The starting design is a helical minibinder of 92 residues that lays its first and fourth helices against a mostly helical patch of an ABM domain-containing protein from Ilumatobacter.

Target sequence: MTLMLAHEDYVQRGRRNYGQIMLIVAGSIITESGGREPFFNAVQPMVSATREEPGCHEYAFTPDPTDDNRVLLYELWEDQAALDRHFSSAHMADWQEKRKCLAIARASIKKYTISSVADLG

Starting design: GKSSSLLVELSRRLAEMILEIMEEVRADDSLDEKEKLRKLAKEMYRRFKEMEAKDPDFKLLSKEDVAFNFIQALYIFADNSEVAEEVLEELQ

Predicted structure:
């Protein structure tokens, strides 16, 4: 087995690992001044429940260390069906009602379909 | 309080309806993406009206909340957000 053949086999196995089309949902949420801490306090039950969902590999809201009004969002989903179920979950419905009382100015959140993955570390 | 708990329950039932339609539409291999999005939009509206007729408590959900859920569902469903936008324009 040549090194070139082993590399191709490794790439094929990596492609098989992406045979399910995994998804990233990522972006930012901007709060009004002083709104970030209440946002984090209110979102925790939804985060905890979401992390228990089948097909949720990552689910995180984190503060932007350079902007006190900015929250970063990162989600990694096994497939589209998992994301669909998340959108329709009871904890998301509860969160949608809770967020109406929060000082959220805007959000910019996108869904990304993963076509390839390379390990950088 | 009690009104807030009822609104959450109604929102949960709306979300369950939407999930059911998404699953049915995704399973229809005879449809391309745009046709699937059109079917999703039509079915969400039609089934919500049936649900509202059977349980008038659904009138407590604002039209804006219902529309937001439908629009969000179209964007979550779509592979290409431009196709979802085209379908939304058709519904205007």
């Amino acid at each position: 087995m040549t090194l070139m053949l082993a590399h191709e086999d490794y790439v094929q196995r990596g492609r098989r690992n992406y045979g399910q089309i995994m998804l990233i949902v990522a972006g930012s949420i901007i709060t009004e001044s002083g709104g970030r801490e209440p946002f984090f306090n209110a979102v925790q039950p939804m985060v905890s429940a979401t992390r228990e969902e089948p097909g949720c590999h990552e689910y995180a809201f984190t503060p932007d260390p350079t902007d006190d009004n900015r929250v970063l969002l990162y989600e990694l989903w096994e497939d589209q069906a998992a994301l669909d179920r998340h959108f329709s979950s009871a904890h998301m419905a509860d969160w949608q009602e809770k967020r109406k009382c929060l000082a959220i100015a805007r959000a910019s959140i996108k869904k990304y379909t993963i076509s390839s993955v390379a390990d950088l570390g | 309080g009690k009104s807030s708990s009822l609104l959450v329950e109604l929102s949960r039932r709306l979300a369950e309806m939407i999930l059911e339609i998404m699953e049915e539409v995704r399973a229809d291999d005879s449809l391309d993406e745009k046709e699937k999005l059109r079917k999703l939009a039509k079915e969400m509206y039609r089934r919500f009206k049936e649900m509202e007729a059977k349980d008038p408590d659904f009138k407590l959900l604002s039209k804006e909340d219902v529309a937001f859920n439908f629009i969000q569902a179209l964007y979550i469903f779509a592979d290409n957000s431009e196709v979802a936008e085209e379908v939304l324009e058709e519904l205007q």

Along binder helix 1, V8, R12, A15, L19 and M22 cover a stretch of the target from E97 back to D84, and R26 forms a salt bridge with target D84. On helix 4, Q72, A73 and I76 gather around target F87, while D65 pairs with target K100. All structures and binding effects here come from computation, not experiment.

The first mutant combines M22V, Q72P and A78V. Binder M22 rests on target D84, Q72 lies against target F87, and loop residue A78 makes a backbone hydrogen bond with target K111. Predicted affinity is far lower than at the start, with no reliable bound arrangement. Proline probably disrupts helix 4, although its effect is not isolated.

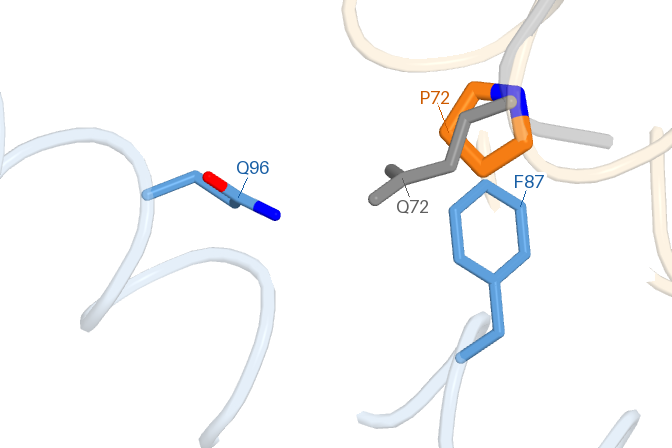
Q72P overlaid on the earlier pose near target F87 and Q96, with the old side chain gray, the new one orange and target residues blue. Throughout, dashed lines are the polar contacts of just the one model drawn; the text goes by what most predictions agree on, which may be fewer bonds.

A15D alters a helix 1 alanine that sits against target S88. Modelled engagement of the target wanes sharply, and the binder finds no settled position. Aspartate likely brings too much bulk, and a charge that is costly to bury, to a close approach.

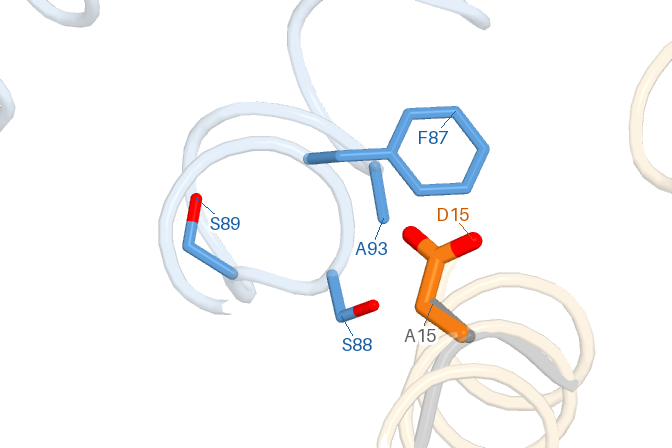
A15D overlaid on the earlier pose, with target F87, S88, S89 and A93.

A15G revisits that alanine, together with S3R at a position lacking steady target contact. Predicted binding improves, and this mutant becomes the working design. G15 makes a backbone hydrogen bond with target S88, while R3 stays off the interface. Losing the methyl group may let the helix draw closer, which would fit the aspartate result, but the two edits are not tested apart.

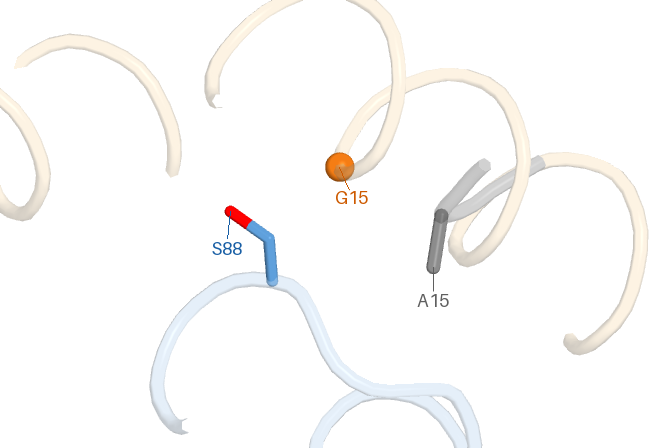
A15G beside target S88.

L19K, A73I, Y75W and D79Q come together. L19 covers target D84, R85 and S88, A73 meets target F87, Y75 has no steady partner, and D79 grazes target K111. Expected affinity falls far below that of the working design, and no credible complex emerges. A partly buried lysine or crowding at position 73 could be responsible.

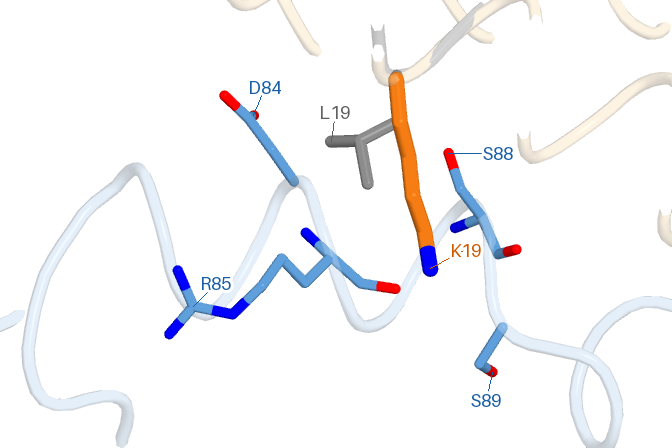
L19K overlaid on the earlier pose, with target D84, R85, S88 and S89.

The next mutant carries F68W, A78V and S81M. F68 leans on target Q96, A78 bonds to target K111, and S81 in helix 5 has no lasting contact. Predicted engagement weakens. The binder's placement is uncertain, so contacts cannot show which of these larger side chains matters.

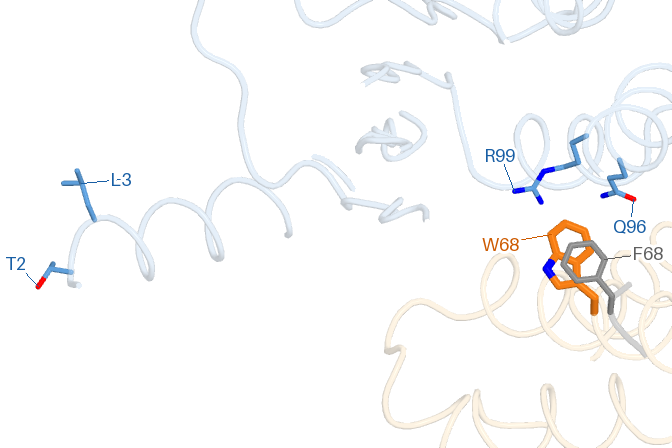
F68W with target T2, L3, Q96 and R99.

N69Y enlarges a helix 4 residue that only brushes target F87. Computed binding improves, and the edit is kept. Y69 lightly touches target F87, A93 and Q96, and binder V8 gains contact with target A93. The ring plausibly fills space that asparagine leaves open, though its own contacts are slight.

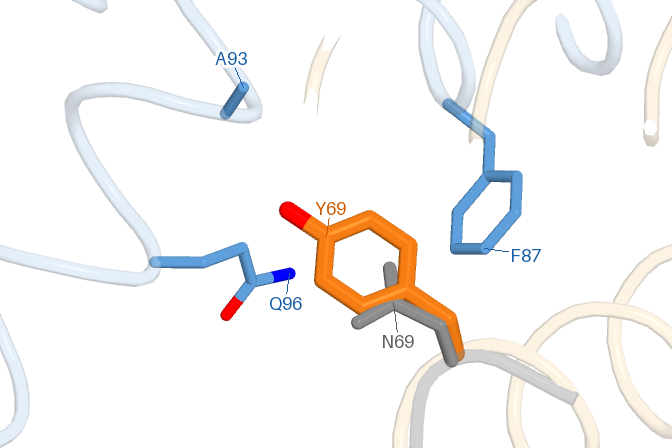
N69Y with target F87, A93 and Q96.

L7A, S11Y and K42E follow. L7 skims target E97, S11 skims target A93, and K42 in helix 2 has no steady partner. Predicted affinity is higher, and all three edits carry forward. Y11 spreads over target A93, Q96 and E97, and A7 settles against target E97. Elsewhere, binder I18 and D65 gain packing against target F87 and K100 respectively, F68 moves from target Q96 to R99, and V8 leaves target A93. A broad ring with a small neighbour one turn away may seat helix 1 better, but the credit belongs to the set.

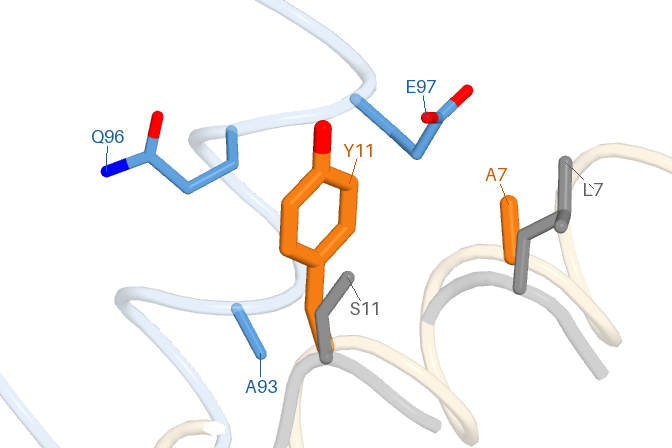
S11Y and L7A with target A93, Q96 and E97.

A73N and F77I both change helix 4, where A73 abuts target F87 and F77 just reaches target Q80 and K111. Modelled engagement drops steeply, leaving no dependable pose. The larger, polar asparagine probably suits the target's phenyl ring poorly, though losing binder F77 may also matter.

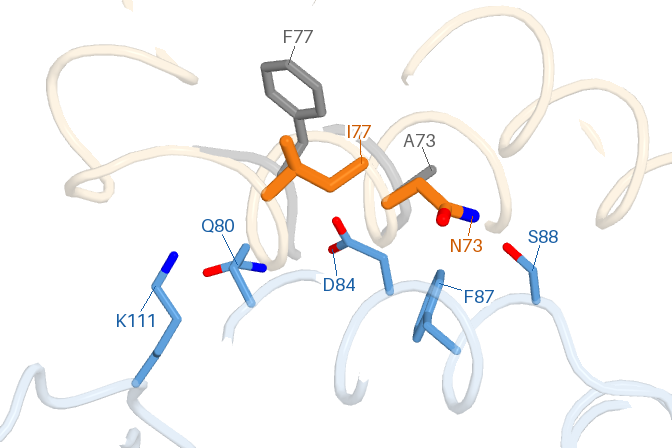
F77I and A73N with target Q80, D84, F87, S88 and K111.

Q72N shortens a side chain that lies on target F87 and hydrogen-bonds to target Q96. Predicted binding is essentially unaffected, and the working design keeps glutamine. N72 holds the ring contact without the hydrogen bond, while binder V8 regains target A93 and D65 loses its packing against target K100. The bond seems worth little, perhaps because water can replace it.

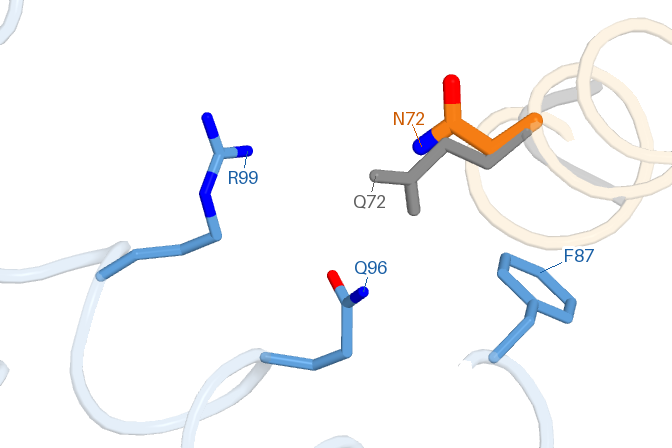
Q72N with target F87, Q96 and R99.

Y11M, R12N and E16K run along helix 1. Y11 spans target A93, Q96 and E97, R12 rests on target A90, and E16 grazes target S88. Computed affinity is similar, and the edits are not adopted. N12 and K16 preserve the old contacts, but M11 only brushes target A93, and binder D65 and Y69 lose packing against target K100 and Q96. The thinner interface does not explain the level result.

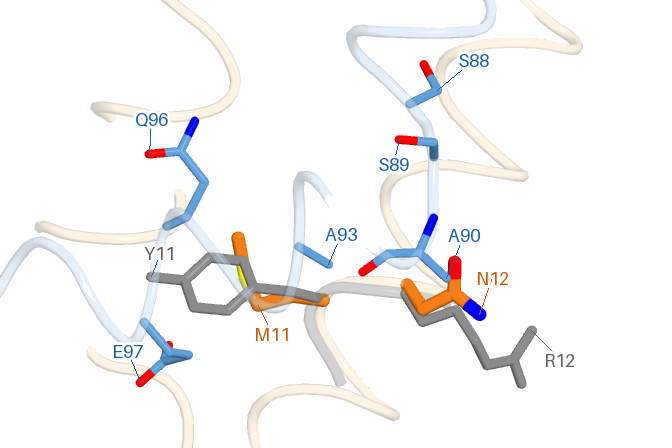
R12N and Y11M with target S88, S89, A90, A93, Q96 and E97.

Another mutant joins S4Y, D65I, F68L and Y69L. S4 scarcely reaches target E97, D65 pairs with target K100, F68 lies on target R99, and Y69 now presses on target F87 and Q96. Expected engagement wanes greatly, with no convincing placement. Removing a salt bridge and two aromatic rings from helix 4 is a likely cause.

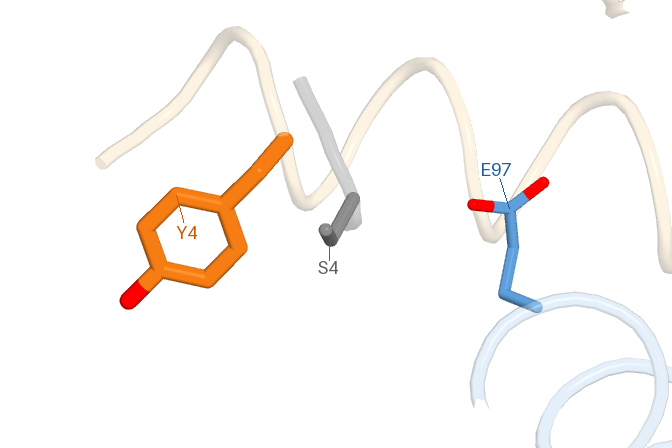
S4Y overlaid on the earlier pose near target E97.

Among K2E, S5K, R12K and N80S, only R12K alters a residue with a steady partner, target A90. Predicted binding improves, and all four enter the working design. K12 touches both target A90 and A93, the other three remain off the interface, and binder D65 keeps its salt bridge to target K100 but loses the packing. Lysine's flexible hydrocarbon stem may suit the two alanines, although the other edits could act through charge or helix stability.

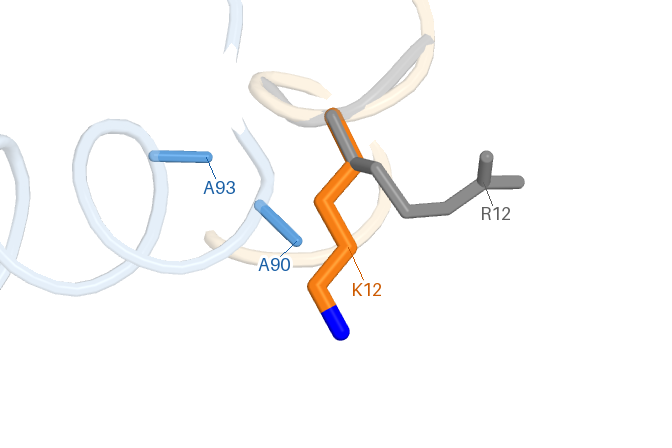
R12K with target A90 and A93.

A7Y replaces the alanine lying against target E97. Modelled affinity is lower, so alanine stays. Y7 still meets target E97 and binder L19 picks up target S88, but Y11 loses target E97. The two tyrosines, a turn apart, may compete for the same surface.

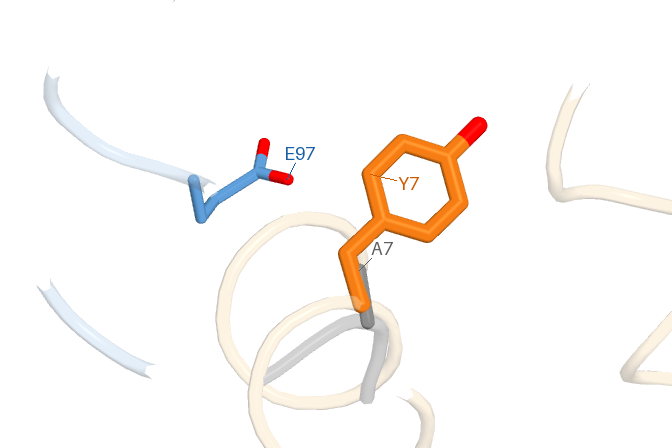
A7Y beside target E97.

V8T, A73L, I76Y and A78Y are tried together. V8 contacts target D94 and E97, A73 meets target F87, and I76 nestles against target L83 and F87. Backbone hydrogen bonds link I76 to target Q80 and K111, and A78 to target K111. Predicted engagement falls sharply, and no trustworthy pose remains. Three larger side chains probably overfill the region near the end of helix 4.

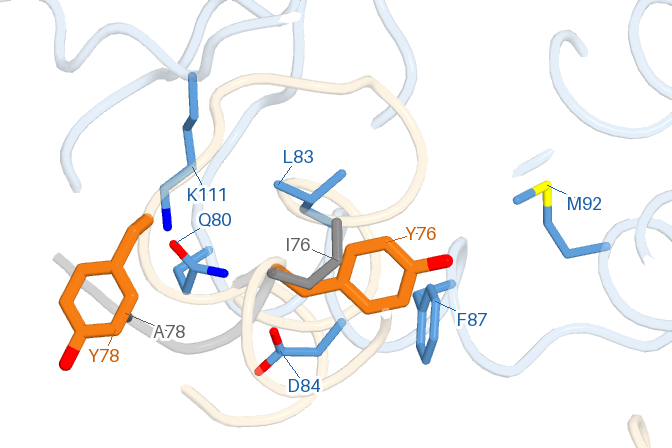
I76Y and A78Y overlaid on the earlier pose, with target Q80, L83, D84, F87, M92 and K111.

E16K and M22K place lysines where E16 brushes target S88 and M22 rests on target D84. Computed binding hardly changes, and neither is kept. K22 adds a salt bridge to target D84, L19 gains target S88, and R26 shifts from target Q80 to A81. The new ion pair may only repay the cost of shedding water, especially as binder R26 already pairs with that aspartate.

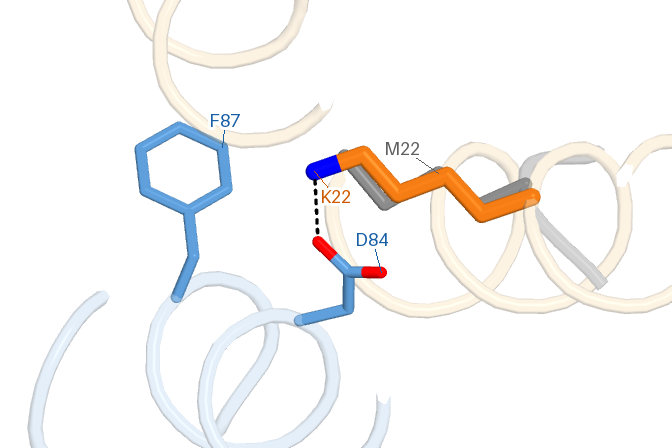
M22K with target D84 and F87.

E52K reverses a charge on helix 2, at a position without steady target contact. Predicted engagement persists about unchanged, and the working design stands. K52 also finds no partner, which probably explains the indifference, although binder L19 gains contact with target S88.

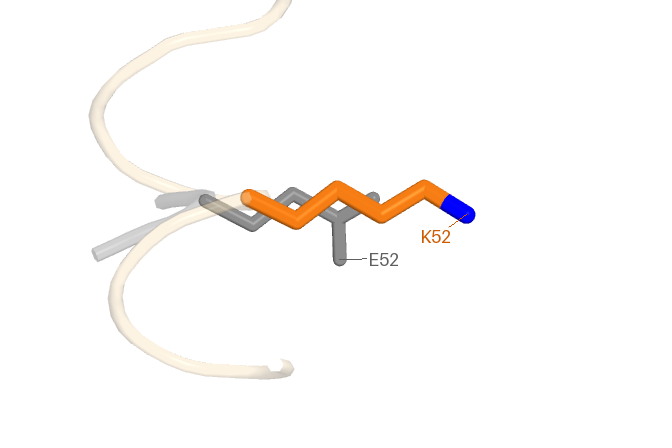
E52K, with no target residue near enough to draw.

D65Y and A73Y replace the salt-bridge partner of target K100 and the alanine against target F87. Expected binding suffers heavily, and the complex is no longer well defined. The lost ion pair may contribute, and so may crowding: every mutant that enlarges position 73 fares far worse, though always alongside other edits.

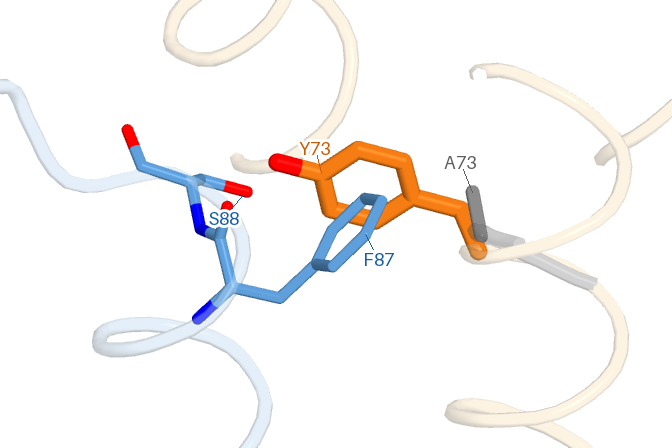
A73Y overlaid on the earlier pose, with target F87 and S88.

V8I and R13Q are combined with M22K. V8 lies on target D94 and E97, R13 has no steady partner, and M22 meets target D84. Predicted affinity is far lower. Yet I8 adds target A93, K22 again bridges to target D84, and L19 gains target S88, while R26 loses target Q80. These contacts do not account for the drop. Since M22K is tolerated alongside E16K, suspicion falls on V8I, R13Q or the combination.

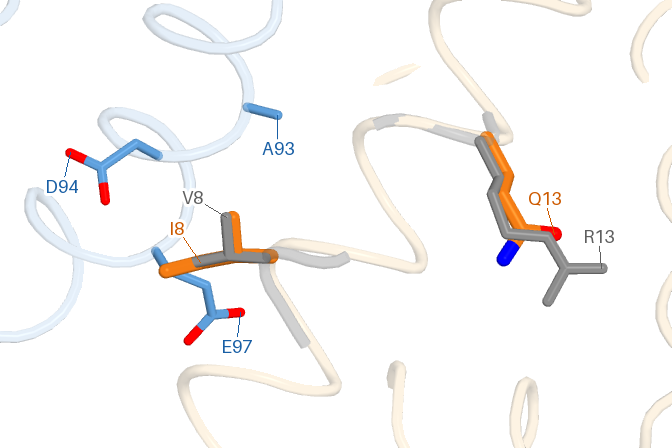
V8I and R13Q with target A93, D94 and E97.

The best design overall carries K2E, S3R, S5K, L7A, S11Y, R12K, A15G, K42E, N69Y and N80S. It is predicted to bind far better than the starting design, with a confidently modelled interface.

Final design: GERSKLAVELYKRLGEMILEIMEEVRADDSLDEKEKLRKLAEEMYRRFKEMEAKDPDFKLLSKEDVAFYFIQALYIFADSSEVAEEVLEELQ

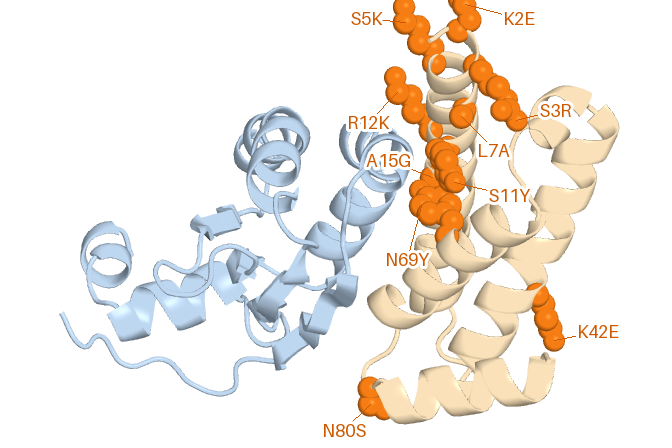
The final complex, with the target pale blue, the binder pale orange and side chains that differ from the start as orange spheres.

The predictions favor a binder that surrounds target F87 with I18, Y69, Q72, A73 and I76, using an aromatic ring at position 69 and, apparently, a small side chain at 73. Either glutamine or asparagine serves at 72. On helix 1 they favor glycine at 15 against target S88, alanine over tyrosine at 7, and hydrocarbon surface from V8, Y11, K12 and L19, although 11 and 12 tolerate some change. Polar anchors border this core: binder R26 and D65 pair with target D84 and K100, and I76 and A78 make backbone hydrogen bonds to target K111. An extra salt bridge from position 22 brings no evident gain. The predictions disfavor aspartate at 15 and, on the weaker evidence of combined edits, proline in helix 4, lysine at 19, added bulk at 73, 76 or 78, and loss of the acidic side chain at 65.